The target is an ankyrin repeat domain-containing protein from Spirurina, a group of nematodes, and the sequence used here may be just one domain of it. Its binding site was a largely helical surface, with hydrophobic side chains in the middle and charged ones at the edges. The binder was a 125-residue nanobody. All structures and outcomes here were computed from predicted interfaces, not measured.

Target sequence: MASLKDSGGLTPLMEACDRGSTAISDLLLQFGANVALKNTDDWTAVDFLRNAISVGMVDEEDMSEAERLIRVMEDKLREGDLLY

Starting nanobody: QVQLVETGGGLVQAGGSLRLSCAASGRTSDIYSYAWFRQAPGTEREFVALIYGDGSTLYADSVKGRFVISRDNDKNMAYLQMNSLKSEDTAIYYCGALVISPGEKSGKKSTEVYWGQGTQVTVSS

Predicted starting complex, target first:
Amino acid sequence: MASLKDSGGLTPLMEACDRGSTAISDLLLQFGANVALKNTDDWTAVDFLRNAISVGMVDEEDMSEAERLIRVMEDKLREGDLLY
Amino acid sequence: QVQLVETGGGLVQAGGSLRLSCAASGRTSDIYSYAWFRQAPGTEREFVALIYGDGSTLYADSVKGRFVISRDNDKNMAYLQMNSLKSEDTAIYYCGALVISPGEKSGKKSTEVYWGQGTQVTVSS
């Protein structure tokens, strides 16, 4: 079942987060994915992962990893702000 | 343990095509996804493409419409068809395999990423 999304606004990290794929999200973060990019609705990757949690896309056995990745992404966003 | 060997790299003119192959051996039944990353001199390794077990794909914006990732699970192979090559595509291309072991009832999964040695792609003008 295809869901129409604005492909020009989603990064690979956002797409992995949107699926609730914590392992793929972690892999992309390890290799420097930019957490600050926003889609056309002003969502970052962390917003996609929080939404995936809220709608049940993240299995219970992956929840602690999802929460860890949220902290990682939020820390990186805060570090970017401090560089101003 | 999973071992990965990339082949198919080489020298090609801009606008040309190459097809990279990634042969997996070892505990290949646990492979969840294959990925291609690349590293040009003086840069960090960057994401190129990934294919999930269900066939869904992800691409970096820089390669969308030009590169196609695929997999053949019977042969434990992943492929990267690279078309309309540009000089900016020059890099060592690494195949990665993400292995996710099934979780126990406690909800803990084990994940590991295995990498090949890389294959050089050089695009000349």

Residues are numbered sequentially along each chain, not by an antibody scheme. In the starting model, the nanobody's Tyr32, Leu50, Tyr52 and Leu98 surrounded target Ile24, while its framework covered target Pro12, Leu27, Leu28 and Phe31. Binder Asp54 formed a salt bridge with target Arg19, and binder Lys109 with target Glu61 and Asp62.

The first variant, Y52H with V113M, ranked far worse than the start. Tyr52 in CDR2 had rested against target Arg19 and Ile24, and Val113 in CDR3 against target Leu27. A more polar ring or a longer chain may have disturbed these contacts, but the complex could not be modelled reliably.

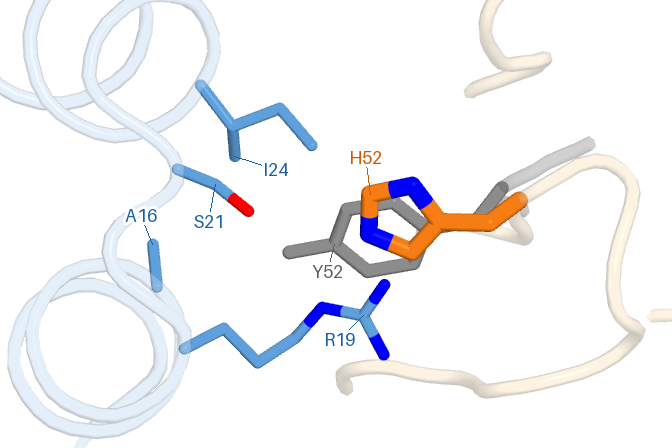
Y52H near target Arg19, Ser21 and Ile24, with the old side chain gray, the new one orange and target residues blue. Throughout, dashed lines are the polar contacts of just the one model drawn; a bond that most other predictions lack is treated as absent in the text.

Y52T, D54Q and K109H together were far inferior by the score. No dependable binding arrangement emerged. The replacements removed an aromatic ring and both charged side chains that formed salt bridges, so their costs could not be separated.

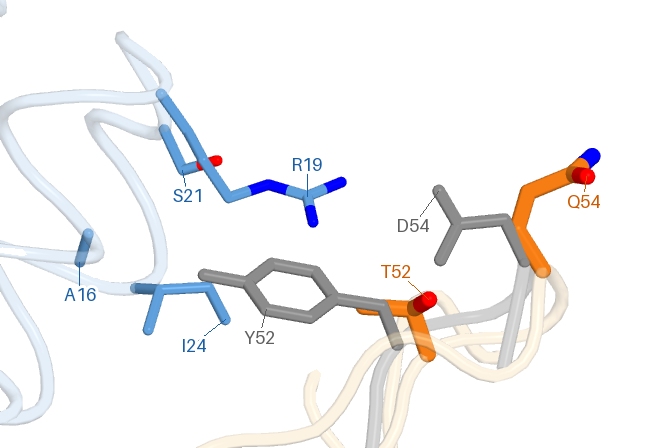
Y52T and D54Q near target Arg19 and Ile24, with the variant laid onto the earlier design's pose.

Combining Y52W, L98A and T111I gave a far worse ranking. Two side chains touching target Ile24 changed size, one growing and one shrinking, while binder Thr111 had only grazed target Ala23. The nanobody's placement became uncertain, leaving the cause open.

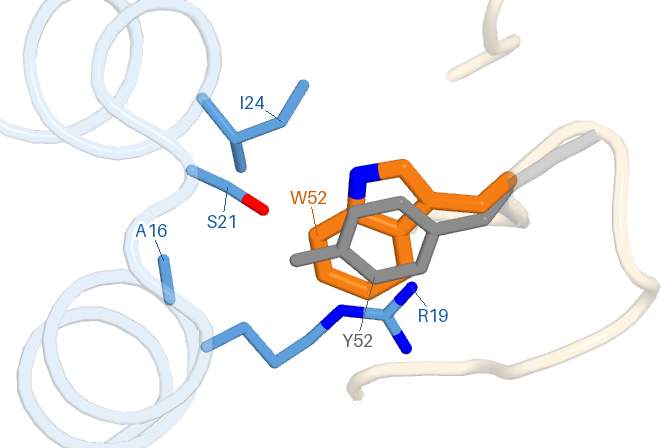
Y52W near target Arg19 and Ile24, with the variant superimposed on the earlier design's pose.

With S56A, L58I and P102R, the nanobody ranked far better, and all three were carried forward. In CDR2, Ala56 gave up serine's hydrogen bond to target Arg19, but Ile58 reached target Pro12 and Ala16 as well as Glu15, which leucine had already touched. In CDR3, proline had made no lasting contact, whereas Arg102 formed a salt bridge with target Glu61. Broader packing and the added charge pair probably both helped, though neither was tested alone.

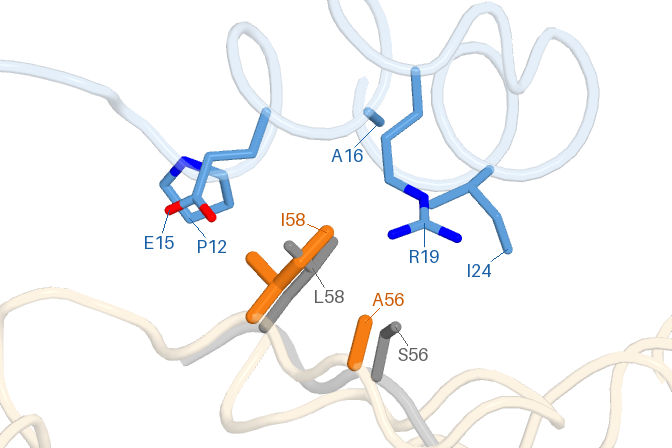
L58I and S56A beside target Pro12, Glu15, Ala16 and Arg19.

A variant carrying S29F, K109Q and S110T ranked worse than this new best design. Binder positions 29 and 110 stayed clear of the target. Neutral Gln109 lost lysine's salt bridge to target Asp62, and binder Arg102 switched from Glu61 to Asp62. Extra packing on target Ala23 and Leu27 apparently did not compensate for having one less positive charge at this acidic patch.

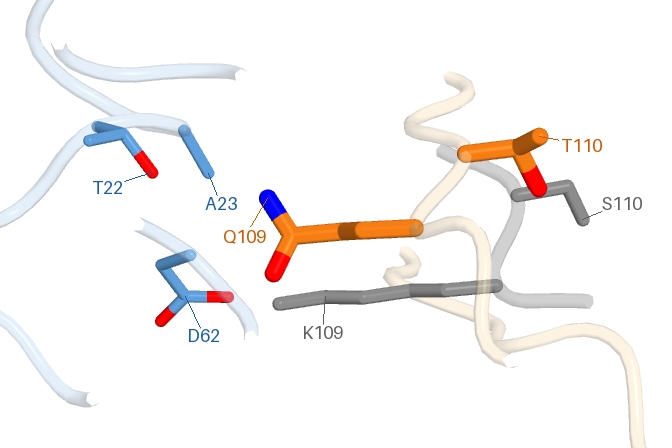
K109Q and S110T with target Thr22, Ala23 and Asp62, the old binder laid onto the new pose.

L98I, alone, was superior by the score and joined the best design so far. This CDR3 side chain kept its contact with target Ile24 and traded Ala23 for Leu27. The two amino acids are isomers, so the gain suggested that branching nearer the backbone fitted this hydrophobic surface better.

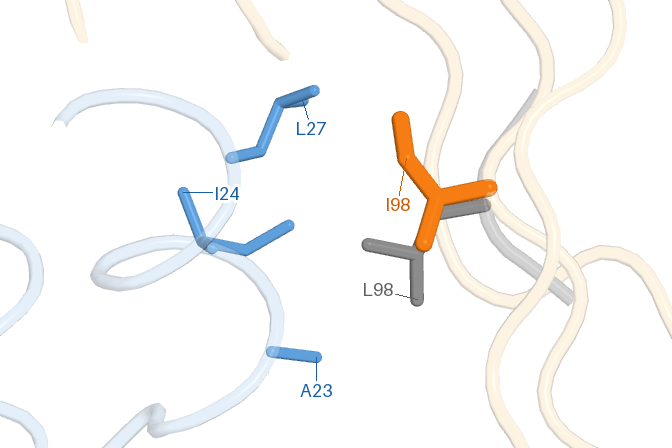
L98I beside target Ala23, Ile24 and Leu27.

The pair Y52W and D54V ranked worse. Tryptophan touched the same target residues as tyrosine, Arg19, Ser21 and Ile24, but valine could not replace aspartate's salt bridge to Arg19. Binder Ile58 also slipped off target Ala16. The missing charge pair was a likely cause, although the larger ring may have contributed.

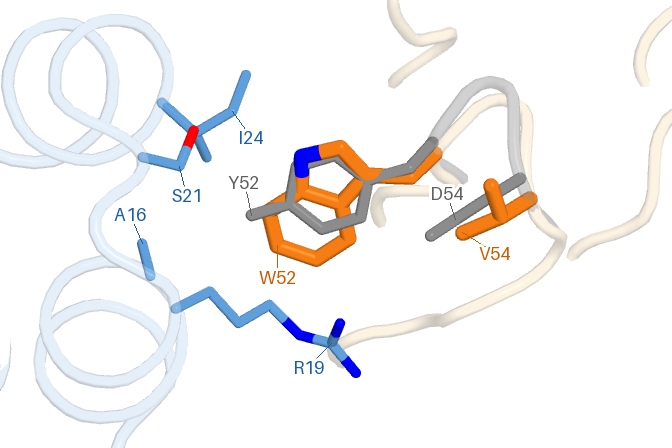
Y52W and D54V near target Ala16, Arg19, Ser21 and Ile24.

Y34M with D54S was inferior by the score. Neither side chain at position 34 in CDR1 made steady contact with the target, while Ser54 only brushed target Arg19. A small polar group seemed a poor substitute for a negative charge.

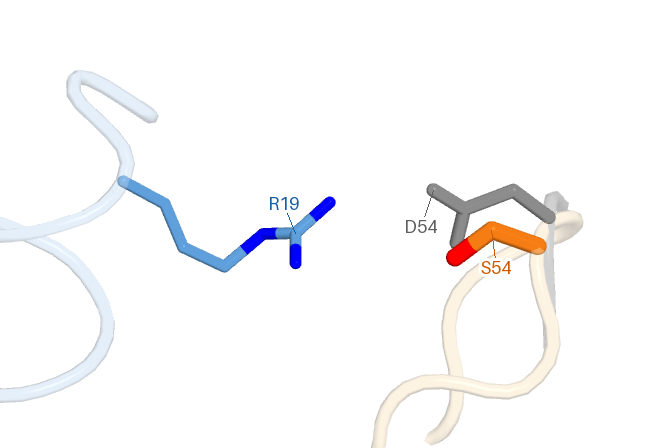
D54S beside target Arg19.

Next came Y52F with I98V, which ranked better and became the best design so far. Phenylalanine kept the ring's contacts with target Arg19, Ser21 and Ile24, suggesting that tyrosine's hydroxyl was dispensable. Valine stayed on target Ile24 but no longer reached Leu27. These contacts did not explain the gain, and neither replacement could be credited separately.

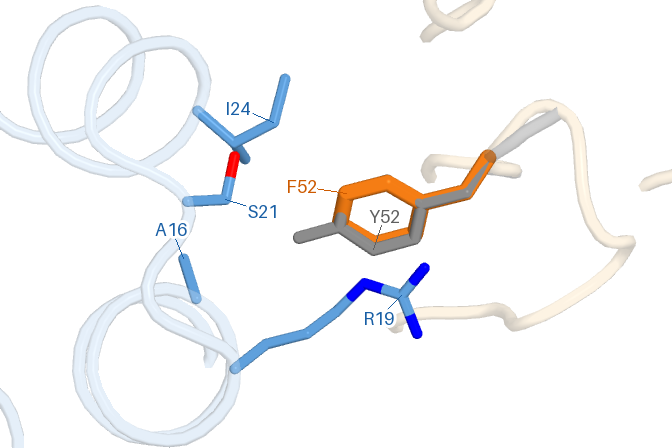
Y52F among target Ala16, Arg19, Ser21 and Ile24.

The single replacement V98A ranked far worse. No trustworthy pose was found. Alanine lacks the two methyl branches with which valine had met target Ile24, so it probably left a gap in the middle of the interface.

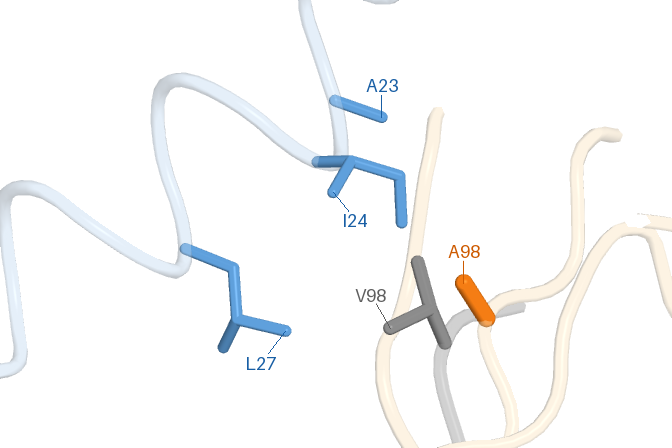
V98A with target Ala23, Ile24 and Leu27.

At the same position, V98E was far inferior by the score. Glutamate still touched target Ile24, but binder Tyr32 lost both its hydrogen bond to target Ser21 and its packing on Ile24, and binder Phe52 lost Ser21. A charge is costly to bury against hydrophobic side chains, and this one appeared to unsettle its neighbours too.

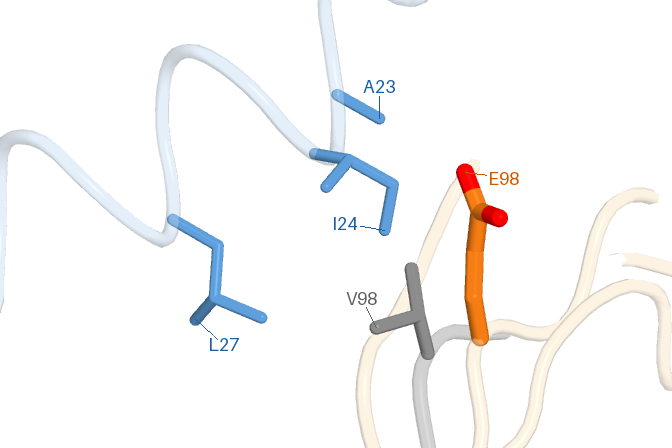
V98E beside target Ala23, Ile24 and Leu27.

D54G and Y59H, both in CDR2, produced a far worse ranking. Histidine skimmed target Pro12 and Glu15 much as tyrosine had, while glycine abolished the salt bridge to target Arg19. Glycine may also have loosened the loop, which could explain a steeper fall than with serine or valine, though the accompanying replacements differed.

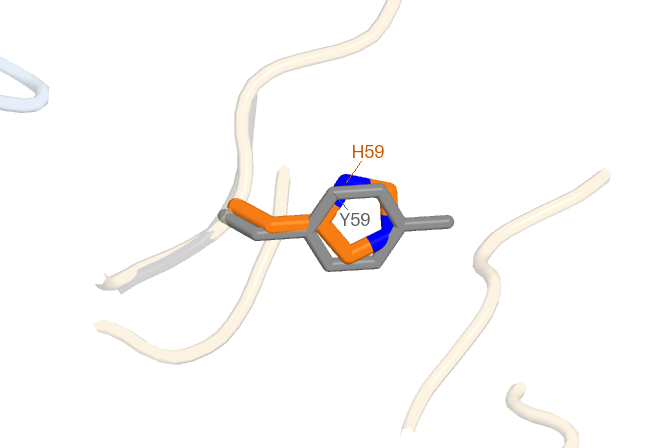
Y59H, with no target residue close enough to be drawn.

By the score, L50A was far inferior. Alanine hardly reached target Ile24, and binder Tyr32 and Val98 lost their packing on that residue too. Leu50 in CDR2 therefore seemed to support the whole hydrophobic cluster.

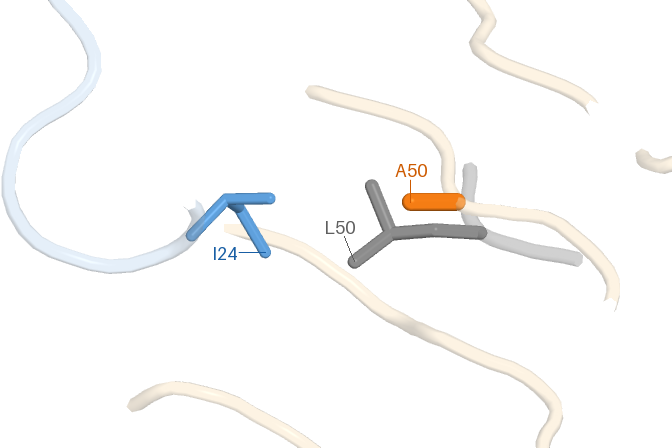
L50A beside target Ile24.

I58L together with K109Q ranked far worse. Returning to leucine gave up target Pro12 and Ala16, leaving only Glu15. Gln109 hydrogen-bonded to target Thr22 in place of lysine's contacts with Glu61 and Asp62, and binder Ile100 gained packing on target Ala23. The new contacts apparently could not offset losses at two separate parts of the site.

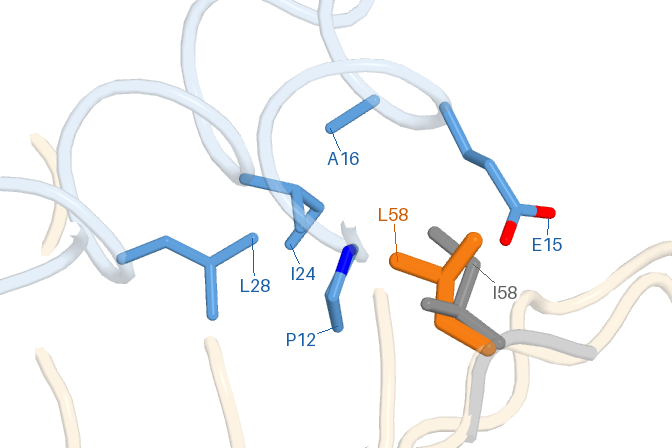
I58L with target Pro12, Glu15, Ala16, Ile24 and Leu28.

The variant with Y32K and L50I ranked worse. Ile50 still lay against target Ile24, but Lys32 in CDR1 kept neither tyrosine's hydrogen bond to target Ser21 nor its packing on Ile24. Binder Phe52 also lost Ser21. Removing the tyrosine was the more likely cause, though it was not isolated.

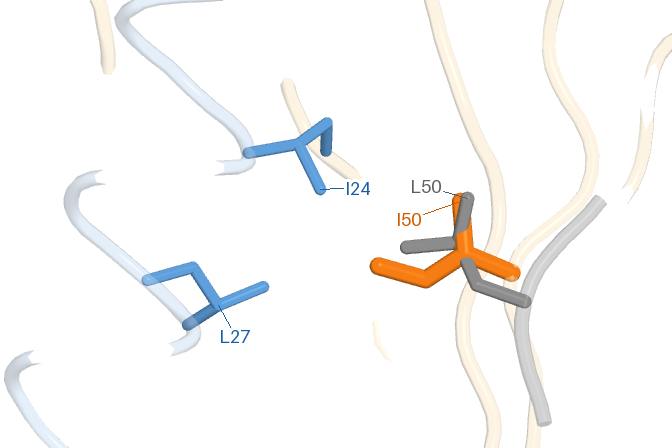
L50I beside target Ile24 and Leu27.

S33V, Y59V and V98I were together inferior by the score. Val33 in CDR1 packed against target Ile24, which serine had only grazed, while Ile98 shifted from Ile24 to Leu27. Val59 remained marginal, and binder Phe52 lost target Ser21. Adding bulk around Ile24 may have rearranged the cluster without improving its fit.

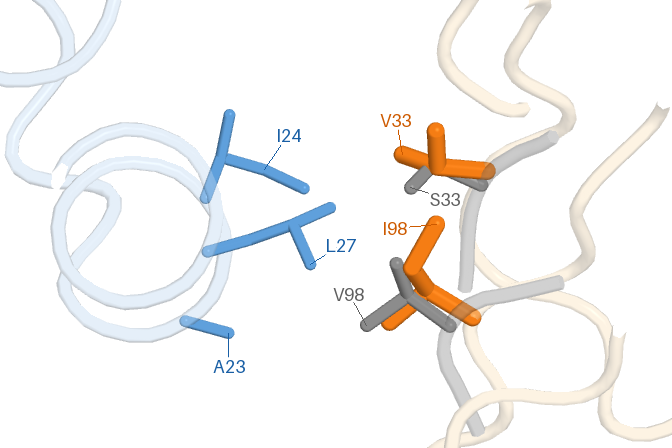
V98I and S33V near target Ala23, Ile24 and Leu27.

A far worse ranking followed F52D, V98W and K109H. The prediction did not settle on a credible complex. An acid beside target Ile24, a bulky ring in valine's place and a mostly neutral histidine facing the target's acidic patch were all plausible causes.

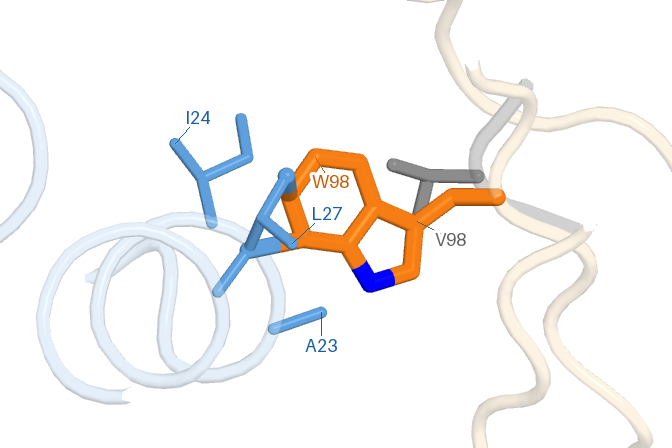
V98W with target Ala23, Ile24 and Leu27.

K109W by itself ranked far worse. Lysine had lain along target Glu61 and paired with Asp62, and with tryptophan the binding mode could not be predicted with confidence. The lost charge, the added bulk or both may have been responsible.

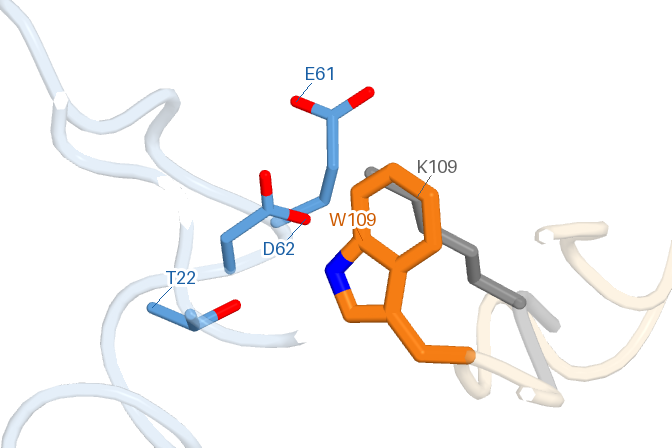
K109W near target Thr22, Glu61 and Asp62.

The CDR2 replacements L50Q, T57S and Y59E were far inferior by the score. This variant also lacked a reliable pose. Binder Thr57 and Tyr59 had made only glancing contacts, so polar glutamine against target Ile24 was the main suspect, although Glu59 might also have repelled target Glu15.

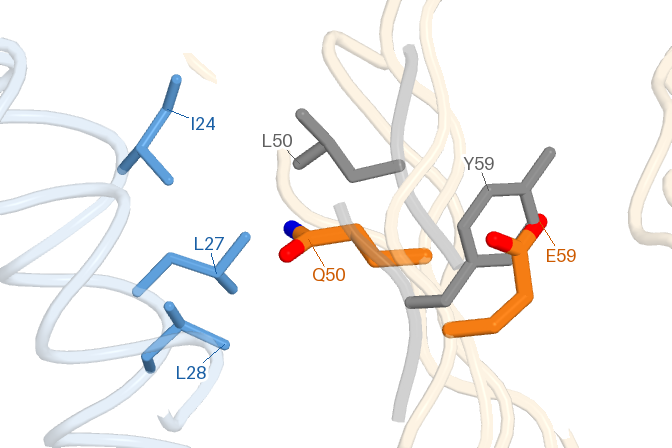
L50Q and Y59E with target Ile24, Leu27 and Leu28.

The best design overall carried Y52F, S56A, L58I, L98V and P102R. It ranked far better than the start, and its interface was predicted with confidence.

Final nanobody: QVQLVETGGGLVQAGGSLRLSCAASGRTSDIYSYAWFRQAPGTEREFVALIFGDGATIYADSVKGRFVISRDNDKNMAYLQMNSLKSEDTAIYYCGAVVISRGEKSGKKSTEVYWGQGTQVTVSS

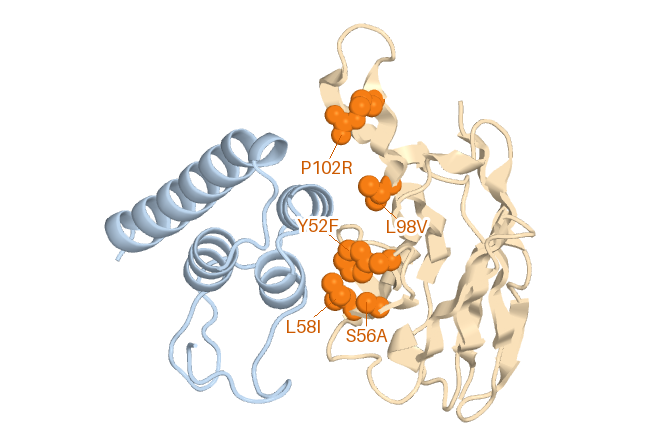
The whole final complex, with the target pale blue, the binder pale orange and side chains that differ from the start as orange spheres.

For this target, the predictions favor a fitted hydrophobic cluster around its Ile24. On the binder, that means Leu50, an aromatic ring such as Phe52, a medium-sized branched side chain such as Val98, and Tyr32, which also hydrogen-bonds to target Ser21. Binder Ile58 extends the packing across target Pro12, Glu15 and Ala16. The nanobody's Phe37, Arg45, Phe47, Val113 and Trp115 cover target Pro12, Leu27, Leu28 and Phe31, although their individual importance was not established.

At the edges, the predictions favor complementary charges: binder Asp54 against target Arg19, and binder Arg102 and Lys109 against target Glu61 and Asp62. They argue against shrinking binder positions 50 or 98 to alanine, putting a charge into the cluster around target Ile24, or removing the charge at binder positions 54 or 109.